Student: A phenylalanine on one of the target's helices sits among several binder side chains. The target is a carrier domain-containing protein from Alteromonas, and the binder is a nanobody, numbered sequentially along its chain.

Target sequence: MSLSHITQFIVEYIEENTSEAAPSIDATTEFATSGILDSFAILNLIITLESEFEIKFSIDELSDESIRTVGPLAKLVHAKRGDS

Starting nanobody: EVQLVESGGGLVQPGGSLRLSCAASGRTSSIPTMAWFRQAPGQEREFVAGIVQRSGFTLYADSVRGRFTNSRDNSKNTLYLQMNSLRAEDTAVYYCAAQGLRKPRKNPTPTIRQYWGQGTLVTVSS

Predicted complex (target, then binder):
């Protein structure tokens, strides 16, 4: 499972779950602070990633505000898939 | 299906504390997230705090961060909201909400089932 595949999955999730067409969603997108995803959509993104990629996030990992950006979140998912 | 019942609302003075409870019943085994929302008169419903059930990770609205705390008891069927340092602007009807599982293996528009309680009124007034 490549980092680019995981990144694309997250981008597509954001595009499907925002209330307006985002002009550009990529690895640099800060989906929480920008307001692109509301808080319920962020919680749902977390559980969707756990299910889709068969991983478990720890509370420490989720508390890191850097993962509220597409690239860092995808990297965390990729690293956790590598440890399986 | 899933039923949510809030309790613990009431009248409290500014600076005071309340603890809200949300008891979940029914088919609760497939509820990965729960949350508190609130709605003041004339305002839109506002997210307050949400929790990922499995990990215990909680998101808070900026307006309540540091003052409100989500927690669960041993049963995992009851979500608590401890509200400290209450202010007049916290006056609202507080709703418990829960989200069901999405359909992870098919990628059409994701389906989220949402469940809502009837609400419990919190009034912060001198």
């Amino acid at each position: 499972m490549s980092l680019s595949h995981i990144t694309q999955f997250i981008v597509e999730y954001i595009e499907e779950n925002t209330s307006e067409a985002a002009p550009s969603i990529d690895a640099t997108t800060e989906f929480a602070t920008s307001g692109i995803l509301d808080s319920f959509a962020i919680l749902n993104l977390i559980i969707t990633l756990e299910s889709e990629f068969e991983i478990k996030f720890s509370i420490d990992e989720l508390s890191d505000e850097s993962i509220r950006t597409v690239g860092p979140l995808a990297k965390l998912v990729h690293a956790k898939r590598g440890d399986s | 299906e899933v039923q949510l019942v809030e309790s613990g609302g009431g009248l409290v003075q500014p600076g005071g504390s309340l603890r809200l409870s949300c008891a979940a019943s029914g088919r609760t085994s497939s509820i990965p997230t729960m949350a508190w929302f609130r709605q003041a008169p004339g305002q839109e419903r506002e997210f307050v705090a949400g929790i990922v059930q499995r990990s215990g990770f909680t998101l808070y609205a900026d307006s309540v961060r540091g003052r409100f705390t989500n927690s669960r008891d041993n049963s995992k069927n009851t979500l608590y909201l401890q509200m400290n340092s209450l202010r007049a602007e916290d006056t609202a009807v507080y709703y418990c909400a829960a989200q069901g599982l999405r359909k992870p293996r098919k990628n059409p528009t994701p389906t989220i089932r949402q469940y809502w309680g009837q609400g419990t009124l919190v009034t912060v007034s001198s």

Tutor: That is the target's Phe40, met by the binder's Ala35, Phe37, Ala97 and Gln99. Nearby, CDR1 touches the target's Leu43 and Ile47, while CDR2 reaches Ile46, Ile59, Leu62 and Glu50. Both chains have a Phe57, so watch whose is meant. Every structure and effect here is computed, with no binding measurements behind it.

Student: How would R54S/Q99T/Q114N change the binder's engagement with the target?

Tutor: Predicted engagement is about unchanged. In CDR2, Ser54 gives up arginine's salt bridge to the target's Glu50. In CDR3, Thr99 trades the target's Phe40 for Ile47, and position 114 still only grazes Phe40. Losses and gains may cancel. The starting design remains the parent sequence, the best so far, from which each mutant is made.

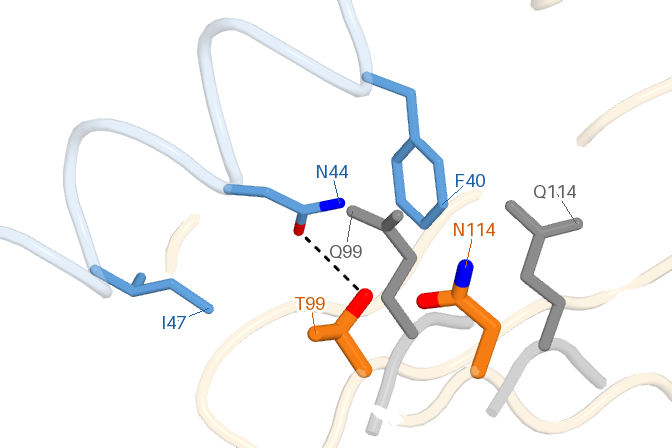
Q99T and Q114N near the target's Phe40, Asn44 and Ile47, with old side chains gray, new ones orange and target residues blue. Dashes in these pictures mark polar contacts in a single prediction; the text goes by what most predictions agree on, which may be fewer bonds.

Student: What does T33V/I112L do to the interaction?

Tutor: It is predicted to tighten it. Val33 in CDR1 keeps threonine's contacts with the target's Leu43 and Ile47 and adds Phe40, which the binder's Gln114 now also meets. Leu112 in CDR3 eases away from the target's Asn44. A methyl in place of a hydroxyl plausibly suits this oily patch, though neither substitution is tested alone. Both enter the parent sequence.

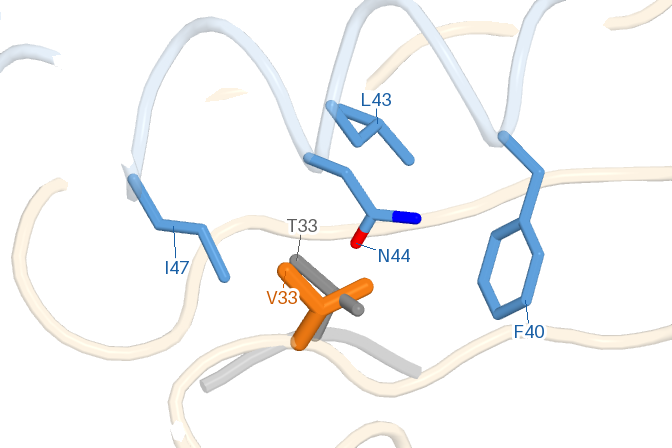
T33V beside the target's Phe40, Leu43, Asn44 and Ile47.

Student: What's the verdict on S55E/F57H/R102I?

Tutor: Very unfavourable in the prediction, with no reliable placement of the binder. In the parent sequence, the binder's Phe57 lies against the target's Leu43, Ile46 and Leu62, while Ser55 and Arg102 make only glancing contact. Polar histidine and charged glutamate may both sit poorly by that hydrophobic surface.

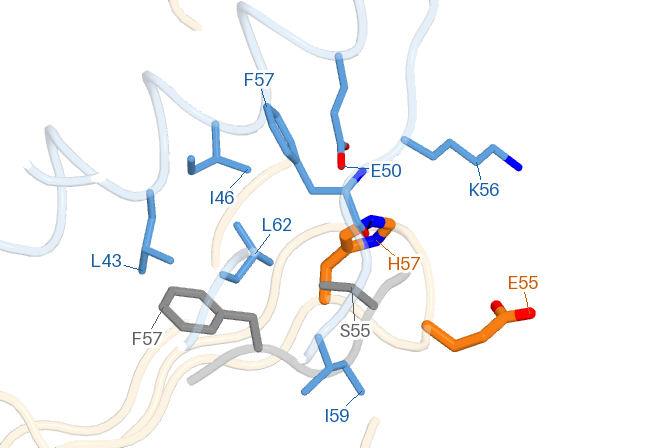
F57H and S55E near the target's Leu43, Ile46, Glu50, Ile59 and Leu62.

Student: Will G50V/R54H/K103R let the binder engage the target more strongly?

Tutor: No, far less strongly by prediction, and its position becomes uncertain. The binder's Gly50 just brushes the target's Leu43, so valine might crowd that spot. His54 is unlikely to reproduce arginine's salt bridge to Glu50, while the replaced Lys103 only skims the target's Glu52.

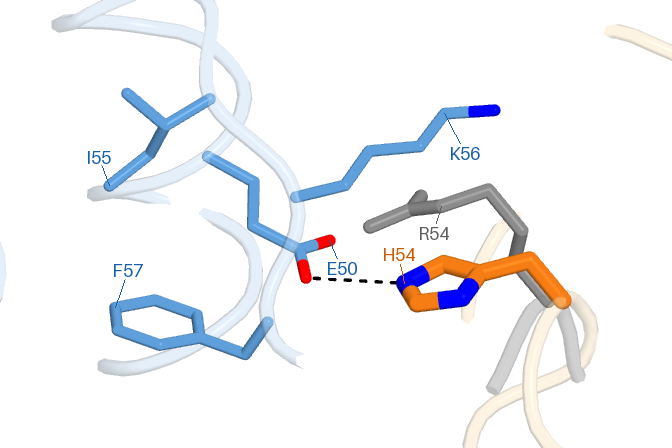
R54H near the target's Glu50, Lys56 and Phe57.

Student: How would S55R/L112I change engagement?

Tutor: It weakens predicted engagement greatly, leaving no dependable bound arrangement. Ile112 merely restores the starting residue near the target's Asn44, so suspicion falls on Arg55. It puts a long, charged side chain where serine lightly touches the target's Phe57, Ile59 and Leu62.

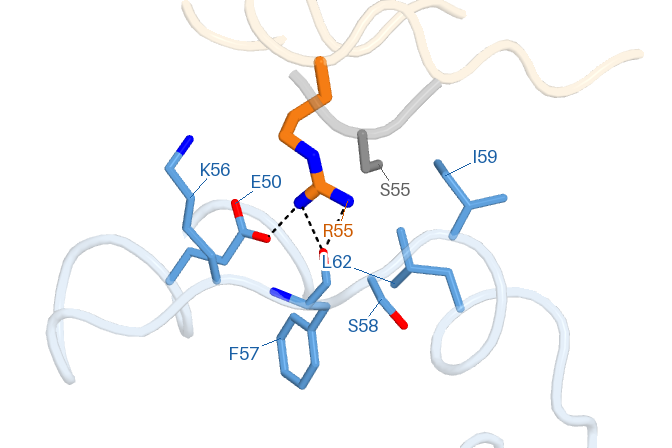
S55R beside the target's Lys56, Phe57, Ile59 and Leu62.

Student: Tell me what G50S/V52G/F57N does to the interaction.

Tutor: It is expected to loosen it severely, and no convincing complex forms. All are in CDR2. Gly52 removes valine's contact with the target's Ile47, Asn57 offers a polar amide in place of the ring against Leu43, Ile46 and Leu62, and Ser50 adds a hydroxyl near Leu43. Lost hydrophobic cover is a likely cause.

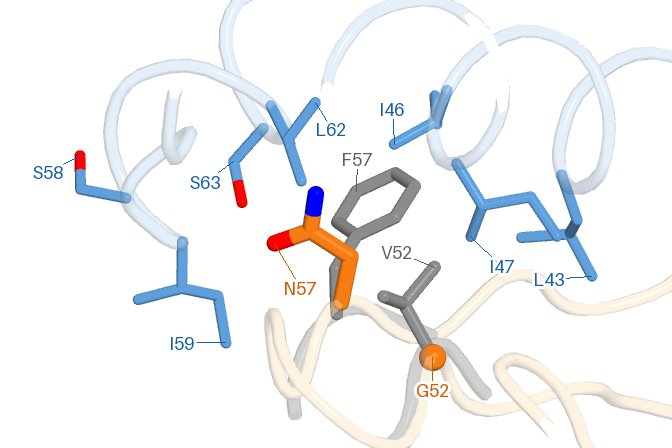
F57N and V52G, laid onto the parent sequence's pose, near the target's Leu43, Ile46, Ile47 and Leu62.

Student: What's the verdict on F57A?

Tutor: Strongly unfavourable, with much weaker predicted binding and no trustworthy pose. This isolates the binder's Phe57. Alanine is nonpolar but presumably too short to cover the target's Leu43, Ile46 and Leu62. That loss could also account for the earlier mutants that replace this ring.

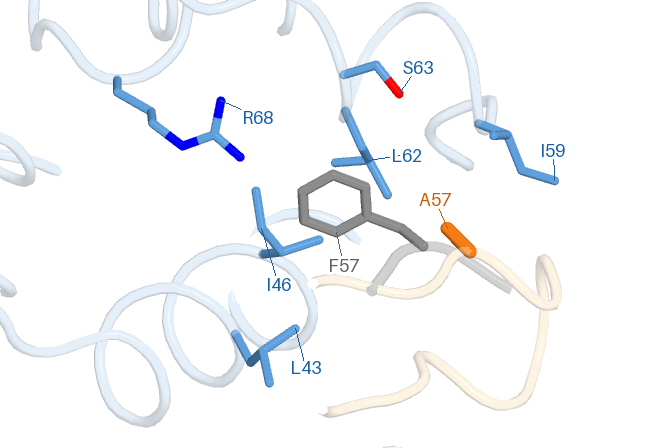
F57A facing the target's Leu43, Ile46, Ile59 and Leu62.

Student: Will R54S/S55T/L59I give stronger engagement?

Tutor: No, predicted engagement is weaker. Ser54 loses the salt bridge to the target's Glu50, although Thr55 settles against Ser58, Ile59 and Leu62. The binder's Ile59 keeps leucine's contacts with the target's Ser39, Ile42 and Leu43. The pose moves, and the binder's Val33 and Gln114 leave Phe40, so new contact in one place seems not to repay losses elsewhere.

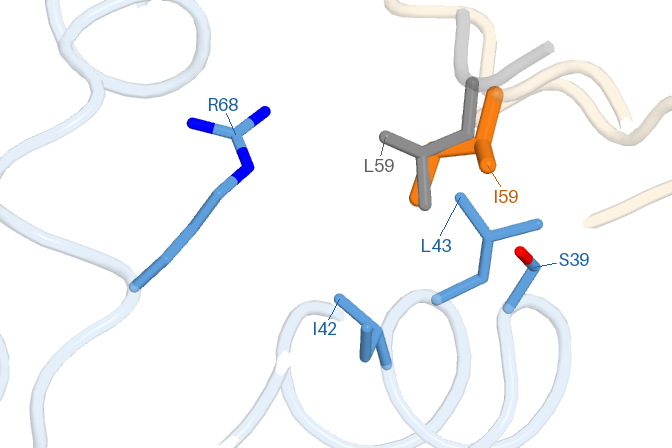
L59I beside the target's Ser39, Ile42 and Leu43.

Student: How would P32L/F57L change engagement?

Tutor: It weakens engagement in the prediction. Leu32 in CDR1 touches the target's Ile47, as proline does. Leu57 keeps the target's Leu43 and Leu62 and gains Ile59, but misses Ile46. The binder's Val33 and Gln114 again lose Phe40. Leucine may be an incomplete stand-in for the ring, though Leu32 could share the blame.

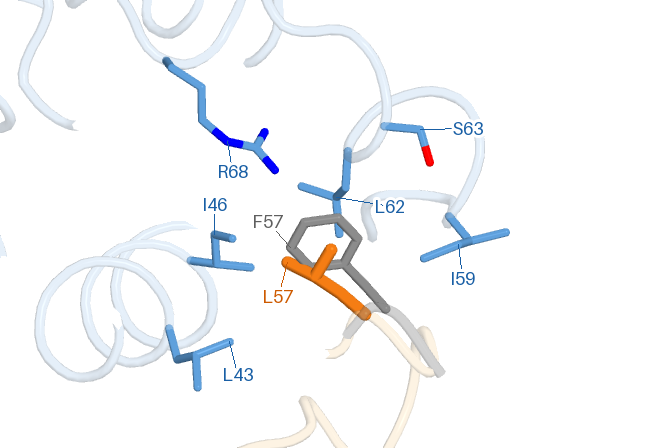
F57L among the target's Leu43, Ile46, Ile59 and Leu62.

Student: What does A35F/R54L do to the interaction?

Tutor: It loosens the modelled interaction. Phe35 in CDR1 reaches the target's Leu43 as well as Phe40, but the binder shifts and its Val33 loses both. Leu54 still lies against the target's Lys56, yet has no charge to pair with Glu50. The new ring may displace its neighbour, and the missing salt bridge may add to the cost.

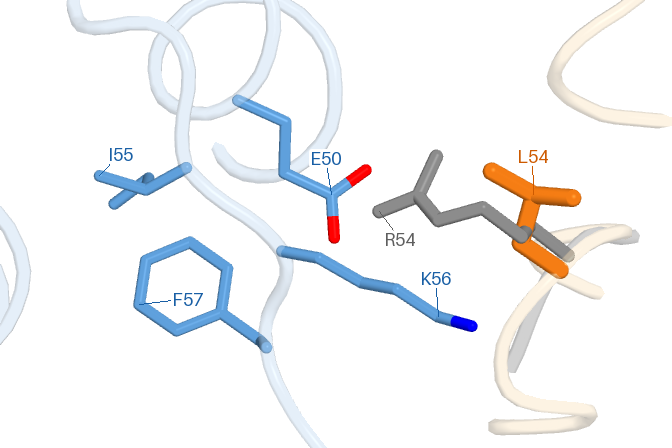
R54L near the target's Glu50, Lys56 and Phe57.

Student: What's the verdict on Q99T alone?

Tutor: Very favourable: predicted binding improves greatly. Gln99 rests against the target's Phe40 and Asn44, whereas the shorter threonine leaves Phe40 and hydrogen-bonds to Asn44. The binder's framework Phe47 gains Phe40, Leu101 meets the target's Ser51, and Lys103 hydrogen-bonds to that serine's backbone. CDR3 appears to seat better. In the first mutant, the accompanying substitutions or the different background may mask this benefit. Thr99 joins the parent sequence.

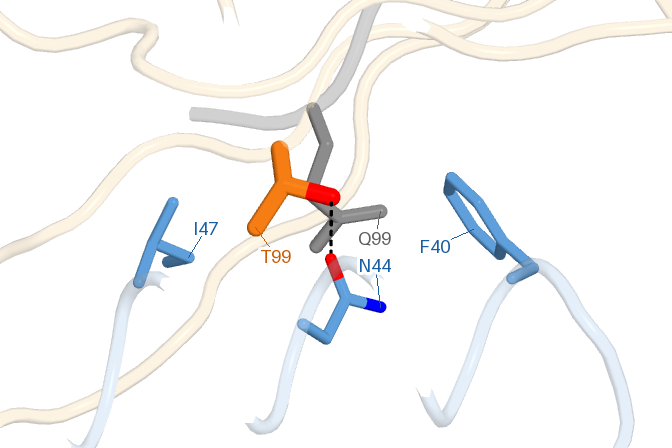
Q99T beside the target's Phe40, Asn44 and Ile47.

Student: Will P32G/S55N/T99V let the binder engage more strongly?

Tutor: Yes, more strongly in the prediction. Asn55 goes beyond serine's light touch, hydrogen-bonding to the backbone of the target's Phe57 and contacting Ile59. Val99 loses threonine's hydrogen bond but touches both Phe40 and Asn44, so a compact, branched shape may matter more than the hydroxyl. The binder's Gly32 and Val52 withdraw from the target's Ile47 as Leu112 reaches it. The credit can't be divided, and all three are carried forward.

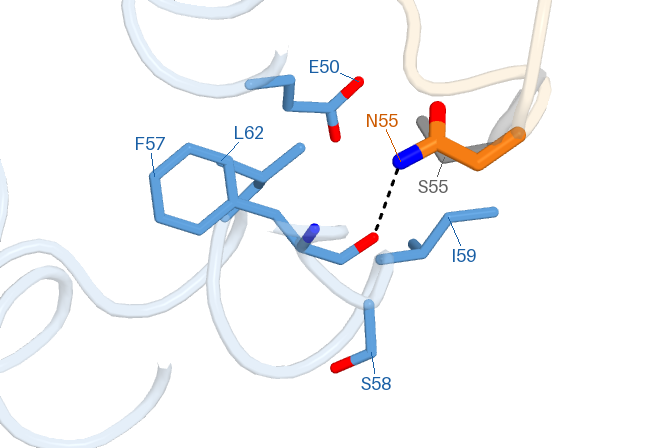
S55N near the target's Phe57, Ser58, Ile59 and Leu62.

Student: How would F57L alone change engagement now?

Tutor: It weakens predicted engagement. Leucine retains the target's Leu43, Ile59 and Leu62 but again loses Ile46, and the binder's Val52 gaining Leu43 and Ile47 doesn't make up for it. The broad aromatic ring seems to span this patch better than a branched chain.

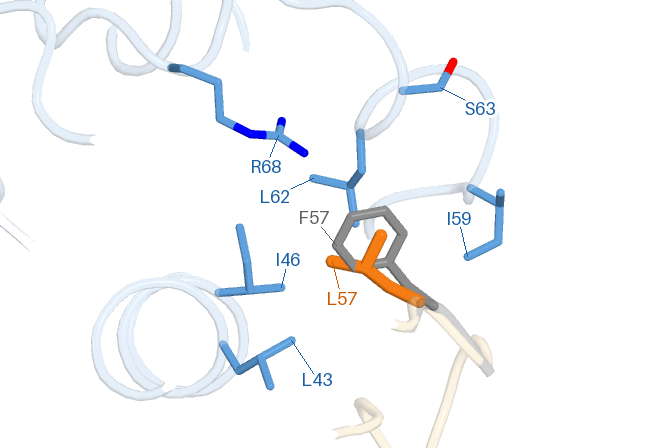
F57L facing the target's Leu43, Ile46, Ile59 and Leu62.

Student: Tell me what G50D/R54P/L112N does to the interaction.

Tutor: It is predicted to loosen it drastically, with no credible docking. Asp50 brings charge next to the target's Leu43. Pro54 removes the arginine that pairs with Glu50 and hydrogen-bonds to the backbone of the target's Phe57. Asn112 replaces a leucine lying against Asn44 and Ile47. Any of these could be damaging.

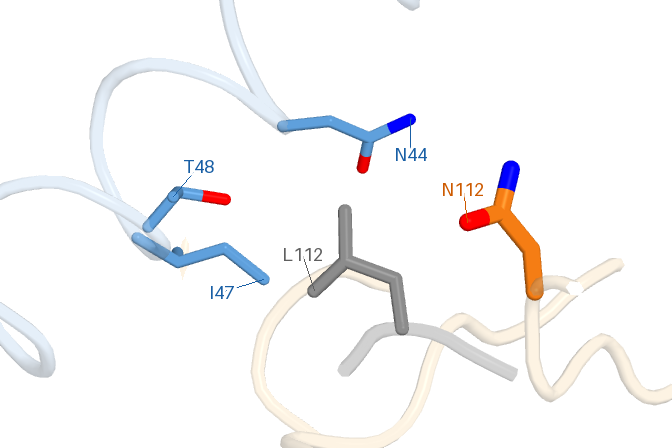
L112N, laid onto the parent sequence's pose, near the target's Asn44, Ile47 and Thr48.

Student: What's the verdict on G50M/L101Y?

Tutor: Very unfavourable by prediction, and the binder again has no dependable position. Tyrosine may be too bulky where the binder's Leu101 fits against the target's Ile47 and Ser51. Methionine may crowd Leu43. Every mutant replacing the binder's Gly50 fares this badly, which suggests little room there, although each carries other substitutions.

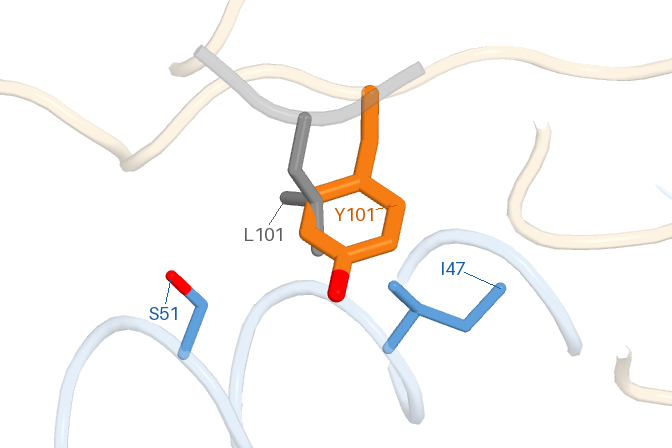
L101Y beside the target's Ile47 and Ser51.

Student: Will V52A/F57A/K103R give stronger engagement?

Tutor: No, predicted engagement is far weaker. Ala57 only grazes the patch that phenylalanine covers, and Ala52 keeps just a faint contact with the target's Leu43. Arg103 exchanges lysine's salt bridge to the target's Glu54 for a hydrogen bond to the Ser51 backbone, while the binder's Leu101 loses Ser51. Given its earlier effect alone, F57A is the likeliest main cause.

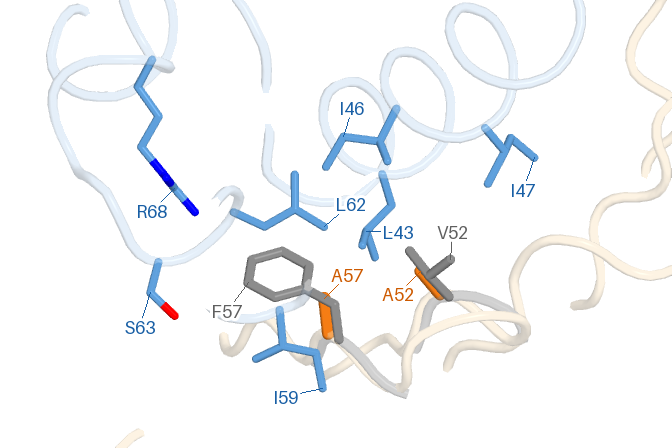
F57A and V52A near the target's Leu43, Ile46, Ile47, Ile59 and Leu62.

Student: How would L101I change engagement?

Tutor: It leaves predicted engagement about the same. Isoleucine touches the target's Ile47 and Ser51 just as leucine does, so this spot apparently accepts either branching pattern at that size. The parent sequence keeps leucine.

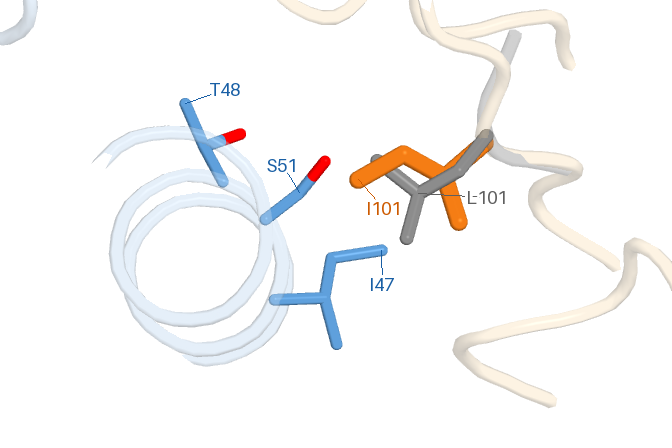
L101I beside the target's Ile47, Thr48 and Ser51.

Student: What does N55Y do to the interaction?

Tutor: It loosens the modelled interaction greatly. Tyr55 retains the hydrogen bond to the backbone of the target's Phe57, adds one to Glu50, and touches Leu62 in place of Ile59. Those contacts alone don't explain the drop. However, the binder's Arg54 now sits close to the target's Lys56, so the bulky ring may force like charges together.

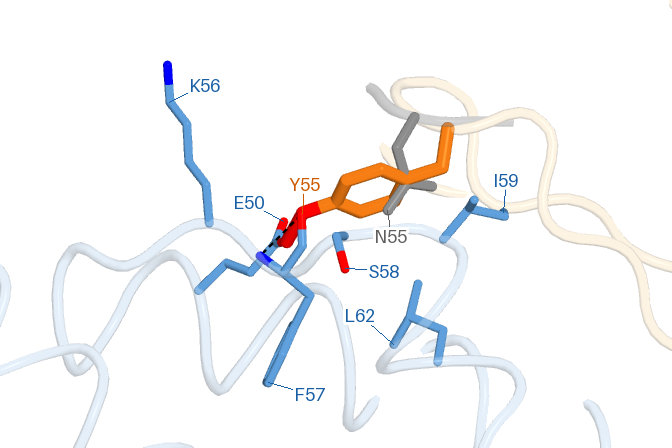
N55Y among the target's Glu50, Lys56, Phe57, Ile59 and Leu62.

Student: What's the verdict on P108I?

Tutor: Neutral, with predicted binding essentially unchanged. Proline and isoleucine at this CDR3 position both only skim the target's Glu52, so there is probably little to gain or lose. Proline stays.

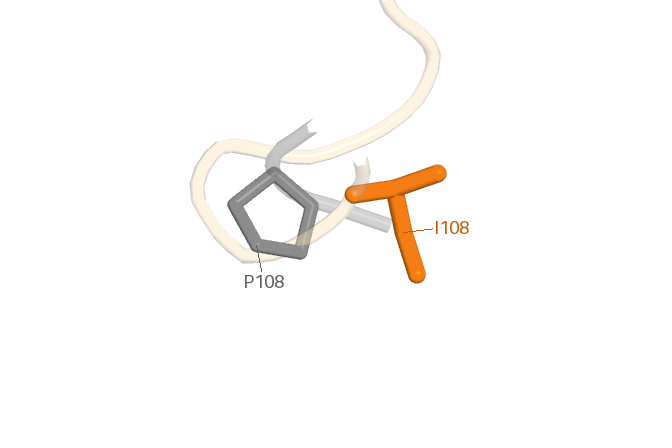
P108I, with no target residue close enough to be drawn.

Student: Which design comes out best overall?

Tutor: The one carrying P32G/T33V/S55N/Q99V/I112L relative to the start. Its predicted binding is far better, and its interface is modelled with confidence.

Final nanobody: EVQLVESGGGLVQPGGSLRLSCAASGRTSSIGVMAWFRQAPGQEREFVAGIVQRNGFTLYADSVRGRFTNSRDNSKNTLYLQMNSLRAEDTAVYYCAAVGLRKPRKNPTPTLRQYWGQGTLVTVSS

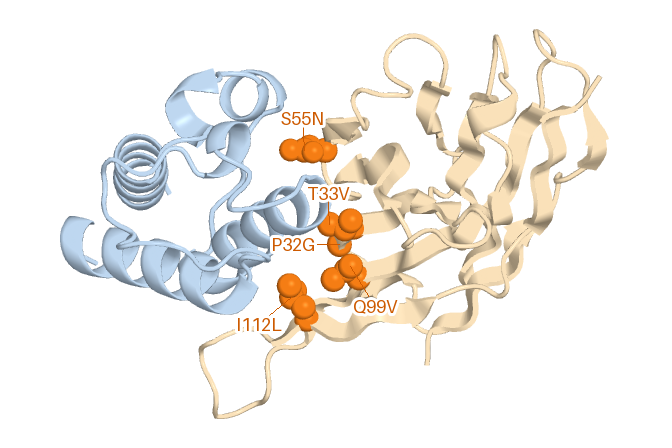
The whole final complex, with the target pale blue, the binder pale orange and side chains that differ from the start as orange spheres.

Student: So what does this target want from a binder?

Tutor: The predictions favor close-fitting hydrophobic cover of its helices. The clearest requirement is the binder's Phe57 across the target's Leu43, Ile46, Ile59 and Leu62. The binder's Val33, Ala35, Phe37 and Phe47 surround the target's Phe40, and Leu59 covers Ser39, Ile42 and Leu43. Position 99 favors a compact, branched threonine or valine by the target's Asn44. Leucine or isoleucine serves at 101, beside the target's Ile47, which Leu112 also meets.

Around that core, the best design pairs its Arg54 with the target's Glu50 and its Lys103 with Glu54, while Asn55 hydrogen-bonds to the target's backbone, though none of these is shown to be essential. The predictions argue against shrinking the binder's Phe57 or putting a bulky residue at 55. Less certainly, since the substitutions come in combination, they discourage polar residues at 57, large rings at 35 or 101, and any side chain in place of Gly50.